# Substitutions in a minibinder against a mycobacterial Fur family regulator

The target was a Fur family transcriptional regulator from Mycobacteriaceae, possibly a single domain of the full protein.

Target sequence: MNAKQLRDQLLEVLTGASEPMSTTQARQAVTECCRRRGLPVVAEEVYHALVILARRGVVHRAADQPRRSAHWELTRRHVRRPAAG

The site centred on a target helix running from acidic E44 and E45, through Y47, H48 and I52, to basic R55 and R56. Beside it lay a mostly polar patch formed by the target's T24, strand residue R61 and the loop from R67 to A70. The starting design was a helical minibinder of 94 residues.

Starting sequence: LERQLEEAIDRVRDNPGDLELVREALRLADQVIEMGPPFSESLARSARRYLKKMGINLKEDAEFQRRFGSPEVSKTDQLVYGAMFVLRRVLRNN

Computed backbone of the complex, before any changes:
């Protein structure tokens, strides 16, 4: 799976999620969806893809988790964005 | 945590045959990734020194470029991803 395919798959996974997903949860979901392709996906690949999607304004890190891992969710393009990050 | 990873990478650089140090660095890397940086310049400097020690040119590594190559990723981040990529390669190869 190339990097673009991973990004597209992550968007699909996040679209189907009812709650923000951790990087680990997203990796697990993509791995299950891509089982037929036989492609192992490591944590830094998933994180790399999510950061790129975030820089593009398509996803964002969910609200502060005081001691916990990053969680991600779709950013609605037509929804007013917070002025500060 | 990120400082711990930085120190772990430096120890691997100074002891390239010690696979226990490589395993420890990757354990810390998984934790750093899960917490979600931005990566510090200090960590990137450690990553650069490690890549230089190993003689790795990320731009010429086709697998690295396929998996992590993007113009949207900063040089700082590319170095950190590169160090993790090489650490995983070392364990894979023994």

All structures and binding effects were computed, not measured. Each mutant carried one substitution in the template, meaning the best design up to that point.

## 1. E34→L

With E34→L in place, the binder was predicted to underperform the template. In binder helix 2, E34 had hydrogen-bonded to target T24 and S69, rested against S69 and shared a backbone hydrogen bond with target A70. The mutant could not be placed reliably, so its contacts were unknown. A purely hydrocarbon side chain probably suited this hydroxyl-bearing patch poorly.

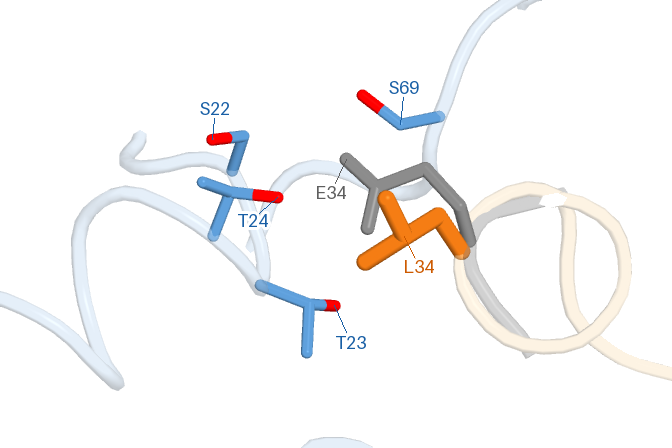
E34→L near target S22, T23, T24 and S69, with the old side chain in gray, the new one in orange and target residues in blue. In every panel, a dashed line is a polar contact in that particular model; the description keeps to bonds found in a majority of the models.

## 2. E34→F

For E34→F, the computed binding call was weaker than the template. An aromatic ring replaced the glutamate beside target T24 and S69, and no dependable binding geometry emerged. Two differently shaped hydrophobic residues had now fared alike, suggesting that polarity mattered here more than shape. E34 was retained.

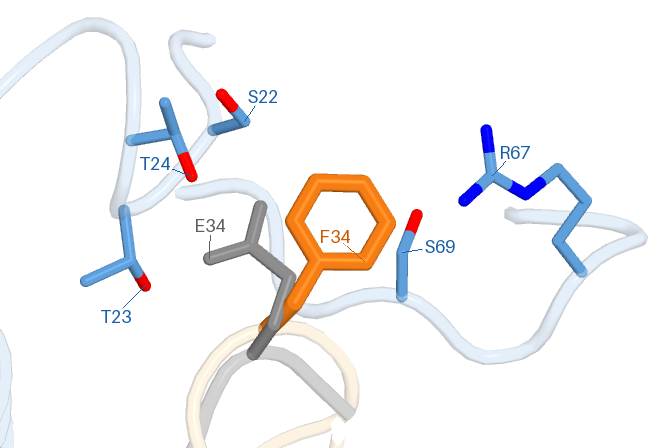
E34→F with target S22, T23, T24, R67 and S69.

## 3. R88→I

The R88→I mutant, modelled with the target, was seemingly a weaker binder than the template. R88, in binder helix 5, had lain against target V42 and E44 and formed a salt bridge with E44. The mutant's placement was uncertain, but isoleucine lacked both the charge and the reach of arginine, a plausible reason for the decline.

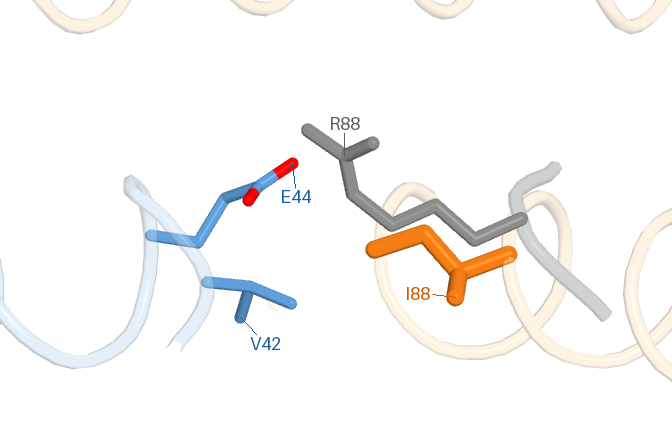
R88→I beside target V42 and E44.

## 4. R88→L

With R88→L in place, predicted binding fell far below that of the template. No trustworthy complex was obtained to show whether leucine still reached target V42. Moving the branch point away from the backbone, relative to isoleucine, offered no rescue. Neither residue could form a salt bridge with target E44, which was the likeliest shared defect.

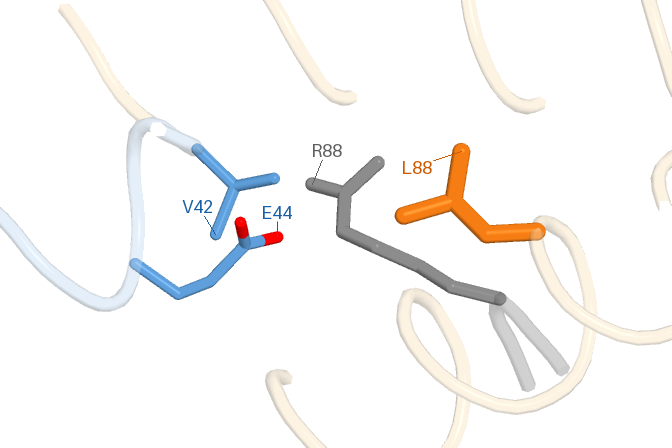
R88→L beside target V42 and E44.

## 5. M84→H

For M84→H, the prediction was much weaker binding than the template. M84 sat one turn from R88 in binder helix 5 and also leaned on target E44. The mutant had no well-defined position on the target. Polar histidine may have been a poor replacement for methionine against the carbon portion of the glutamate side chain.

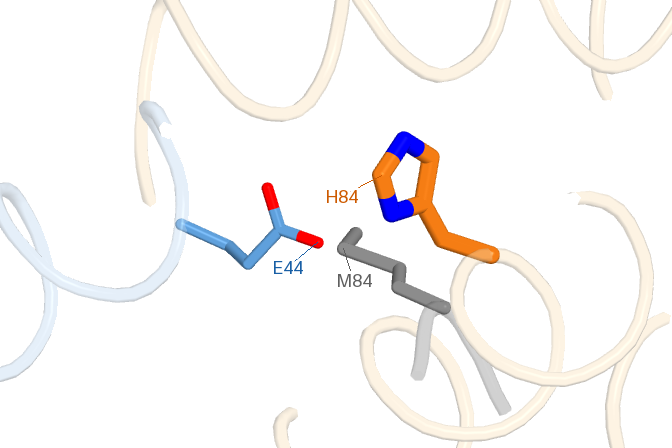
M84→H next to target E44.

## 6. V73→Y

Modelled in complex, the V73→Y mutant appeared to bind more weakly than the template. V73, in the binder loop between helices 4 and 5, had nestled against target H48 and I52. Tyrosine may have been too large for that space, although the model was too uncertain to show a clash. The starting design remained the template.

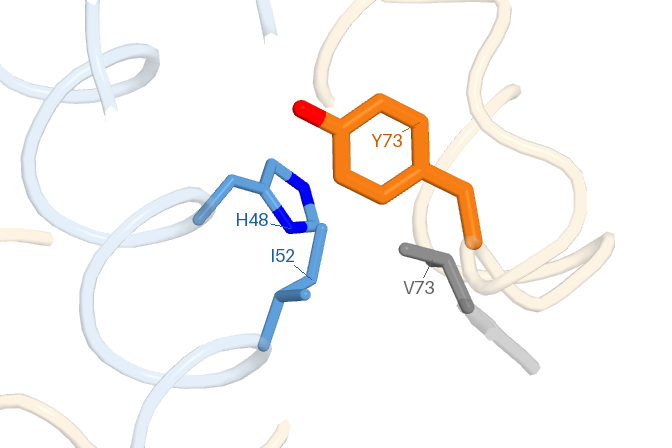
V73→Y with target H48 and I52.

## 7. M84→F

With M84→F in place, the binder was predicted to outperform the template. Phenylalanine rested on target E44 just as methionine had, so the contacts did not explain the gain. The contrast with histidine suggested that a ring was acceptable here if it was nonpolar. M84→F was carried forward.

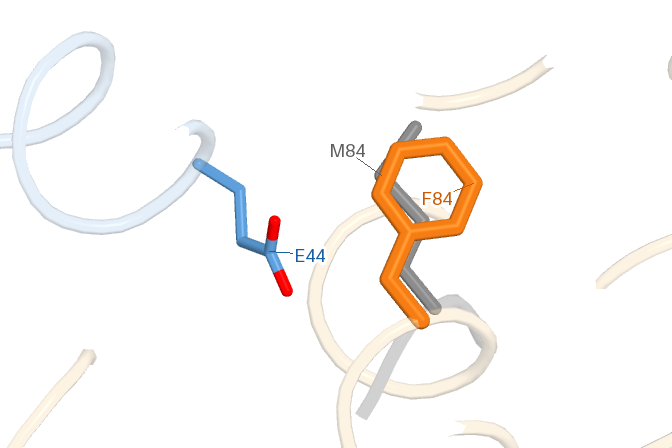
M84→F next to target E44.

## 8. P37→A

For P37→A, computed binding improved relative to the template. P37, in the loop after binder helix 2, had only grazed target Y47 and R61 in that template, and alanine did the same. Removing the proline ring freed a constrained backbone angle, which may have let the loop settle more comfortably. The template became P37→A/M84→F.

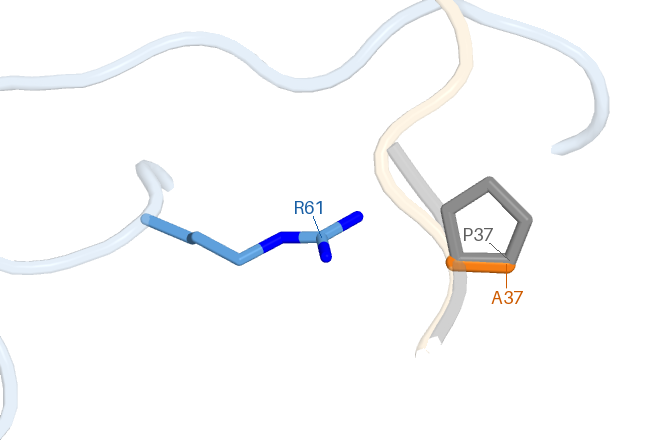
P37→A near target R61.

## 9. R88→I

The R88→I mutant, modelled this time on the updated template, was seemingly a far weaker binder. Isoleucine still touched target V42 and E44, but the salt bridge was gone. Packing was also lost between binder I33 and target A43, binder M35 and target S69, and binder Y81 and target E44. Nonpolar contact at position 88 thus seemed insufficient, and the charge pair may have helped seat the wider interface.

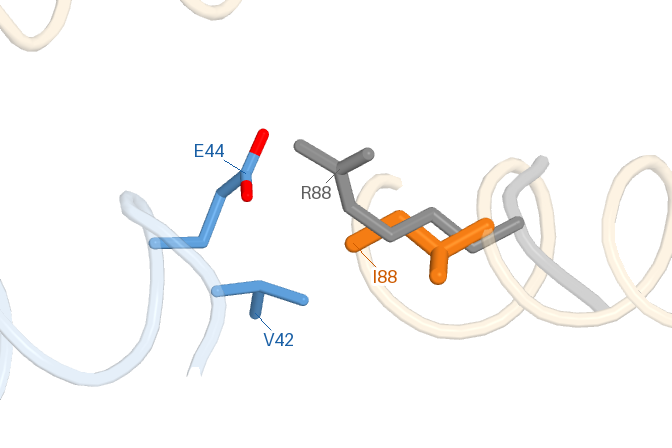
R88→I with target V42 and E44.

## 10. A37→D

With A37→D in place, the binder roughly matched the template in predicted binding. Aspartate, like alanine, only brushed target Y47 and R61, and it formed no salt bridge with the arginine. A nearby opposite charge was apparently not enough to add anything at this marginal position. A37 was kept.

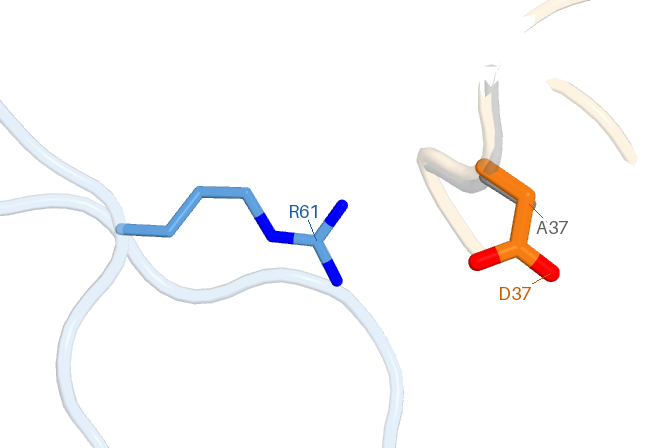
A37→D near target R61.

## 11. F68→R

For F68→R, the computed call was binding far weaker than the template's. F68, in binder helix 4, had covered target E44, E45 and H48, with a hydrogen bond from its backbone to H48. The mutant yielded no reliable arrangement. Although arginine complemented the two glutamates in charge, the result suggested that this surface was better served by a broad, nonpolar ring.

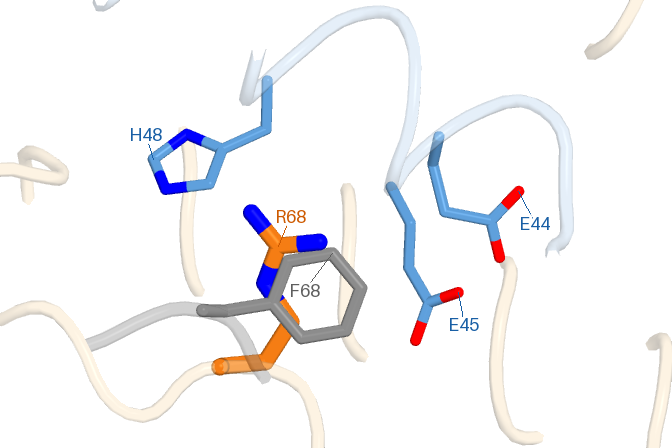
F68→R with target E44, E45 and H48.

## 12. M35→F

The M35→F mutant, modelled with the target, seemed to bind about as well as the template. At the end of binder helix 2, M35 had touched target S69. Phenylalanine instead lay along target R67 and R68 and made a main-chain hydrogen bond with the backbone of target A70. The rearranged contacts brought no evident advantage, and M35 stayed.

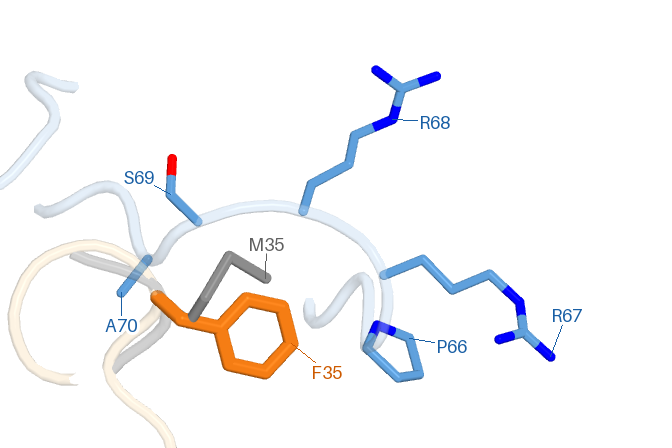
M35→F beside target P66, R67, R68, S69 and A70.

## 13. K52→E

With K52→E in place, predicted binding was about level with the template. Position 52, in binder helix 3, made no persistent contact with the target as either lysine or glutamate. Its separation from the interface probably explained why even a charge reversal mattered so little. The substitution was not adopted.

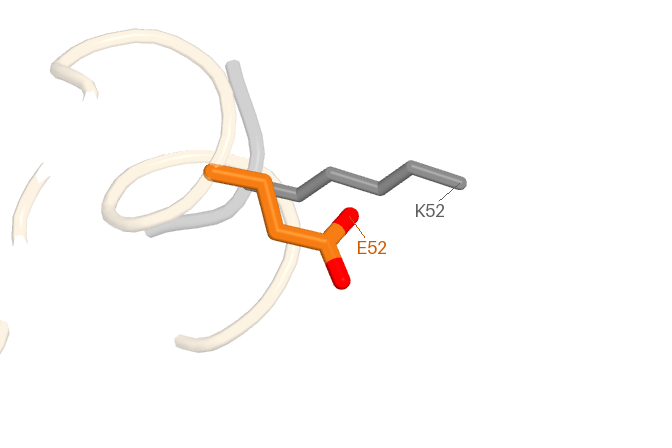
K52→E in the binder, with no target residue close enough to be drawn.

## 14. G36→W

For G36→W, predicted binding was greatly weakened relative to the template. G36, just after binder helix 2, had hydrogen-bonded through its backbone to target Y47 and R61. Tryptophan replaced those bonds with packing against target Y47, V51, R61, A70 and W72.

Elsewhere, binder E72 gained contact with target I52, while binder E34 and M35 stopped packing against target S69 and binder Y81 came away from target E44. The large ring apparently made its contacts at the expense of the existing fit.

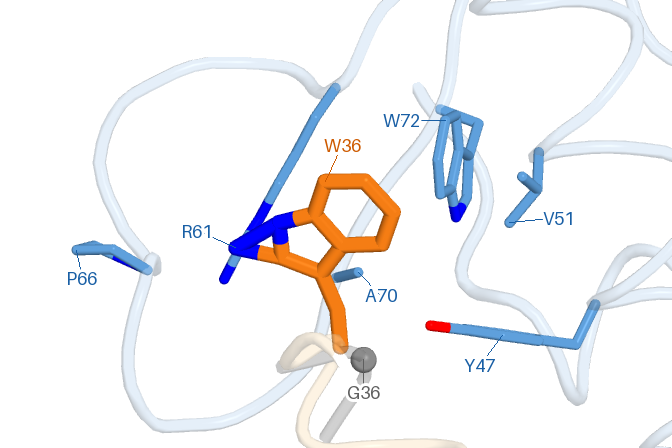
G36→W among target Y47, V51, R61, P66, A70 and W72.

## 15. E72→Y

In the modelled complex, the E72→Y mutant looked like a weaker binder than the template. Binder loop residue E72 had rested on target R56, formed a salt bridge with it and hydrogen-bonded through its backbone to target R55. Tyrosine instead lay against target I52 and R55, and binder V73 lost its contact with I52. The new packing seemingly did not make up for the lost polar bonds and the disturbed neighbour.

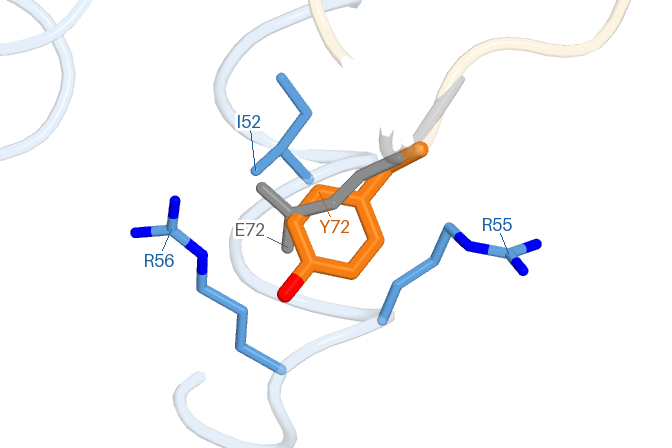
E72→Y with target I52, R55 and R56.

## 16. F84→M

With F84→M in place, the binder was predicted to outperform the template. This restored the original methionine, and both residues leaned on target E44, so the contacts again offered no explanation. Phenylalanine had been favored alongside binder P37, and methionine was now favored alongside A37. The preference may have depended on that background or reflected variation between predictions. The reversion was kept, leaving only P37→A in the template.

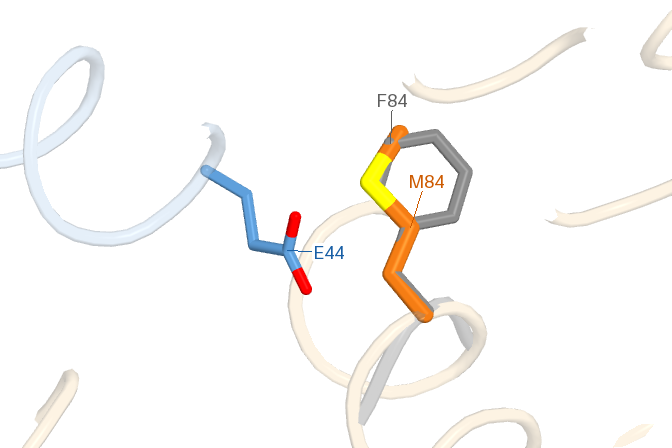
F84→M next to target E44.

## 17. F68→N

For F68→N, computed binding dropped far below the template's. Asparagine still touched target H48, but lost the backbone hydrogen bond to it and the packing against target E44 and E45. Binder R67 gained a hydrogen bond to the backbone of target P40, which did not compensate. Together with F68→R, this pointed to a need for nonpolar bulk at binder position 68.

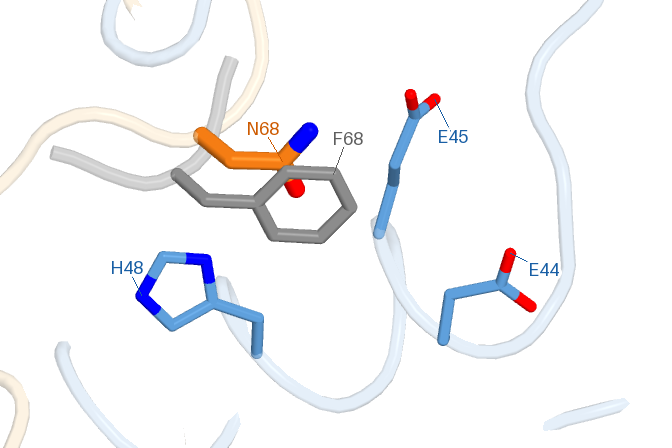
F68→N with target E44, E45 and H48.

## 18. G36→L

The G36→L mutant, modelled on the target, was seemingly a much weaker binder than the template. Leucine pressed against target R61, but the backbone hydrogen bonds to target Y47 and R61 disappeared, and binder M35 lost contact with target R68. As with tryptophan, the side chain probably prevented a close approach or a backbone turn that glycine allowed.

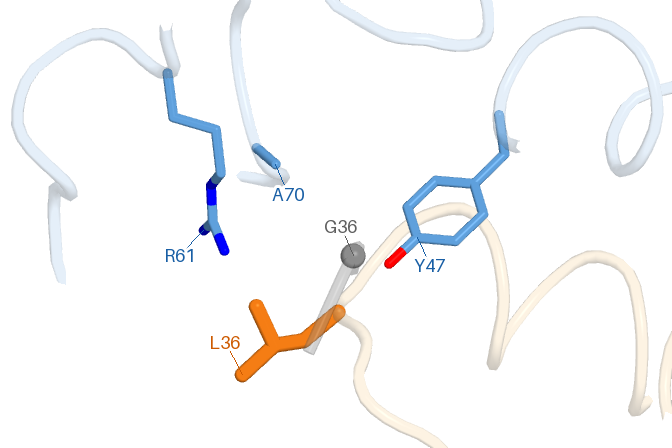
G36→L with target Y47, R61 and A70.

## 19. E34→R

With E34→R in place, the binder was predicted to perform about as well as the template. Arginine kept the backbone pairing with target A70 but lost the hydrogen bonds to target T24 and the packing against S69. Binder M35 gained a backbone hydrogen bond to target R61, perhaps offsetting the loss. Set beside leucine and phenylalanine, tested on an earlier template, this suggested that a long polar side chain mattered more than the sign of its charge. E34 was retained.

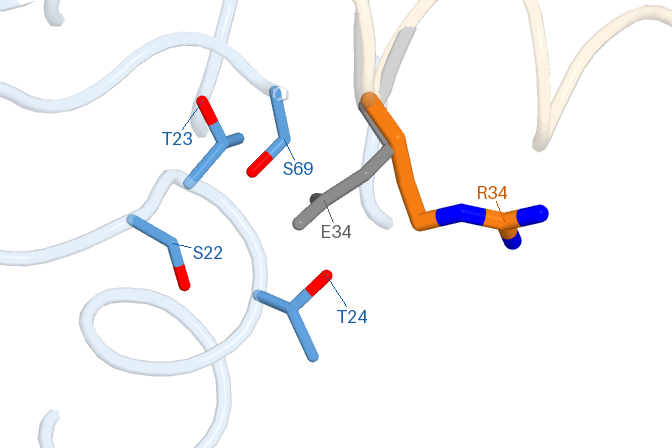
E34→R near target S22, T23, T24 and S69.

## The final design

The best design was the template established by mutant 16.

Final sequence: LERQLEEAIDRVRDNPGDLELVREALRLADQVIEMGAPFSESLARSARRYLKKMGINLKEDAEFQRRFGSPEVSKTDQLVYGAMFVLRRVLRNN

It differed from the start only by P37→A, because the two accepted substitutions at position 84 cancelled. Its predicted binding was far better than that of the starting design, and its interface was modelled with confidence. Binder A37 made no substantial contact itself, so its benefit was probably indirect. Contacts absent from the starting model included a backbone hydrogen bond from binder G36 to target Y47 and a salt bridge from binder D77 to target R55.

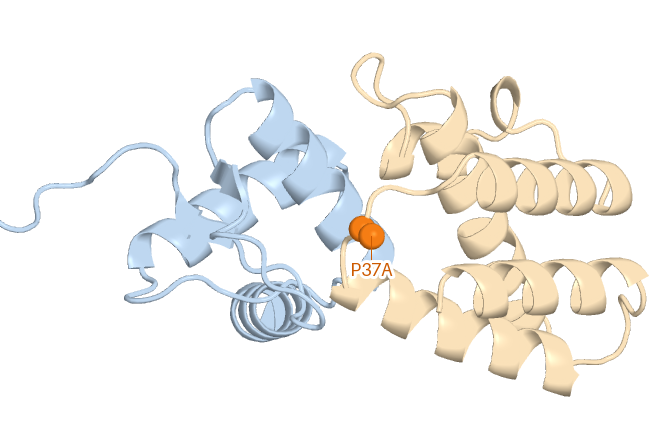
The whole final complex, with the target in pale blue, the binder in pale orange and the P37→A side chain as orange spheres.

## What the predictions favored

Along the target helix, the predictions favored nonpolar packing flanked by complementary charges. Binder F68 covered target E44, E45 and H48, supported on the same helix by binder I33, F39 and Y81, which were never varied. Binder position 73 did better with compact valine than with tyrosine, and position 84 accepted methionine or phenylalanine but not histidine. At the acidic end, binder R88 paired with target E44, and the untested binder R67 with target E45. At the basic end, binder E72 paired with target R56.

Beside the polar patch, the models favored a long polar residue at binder position 34, glycine at 36 for backbone bonding to target Y47 and R61, and alanine or aspartate rather than proline at 37. Binder positions 35 and 52 each tolerated the one change tried. The changes to avoid, by these predictions, were bulk at 36 or 73, polar replacements at 68 or 84, hydrophobic residues at 34, and trading the salt bridges at 72 or 88 for packing alone.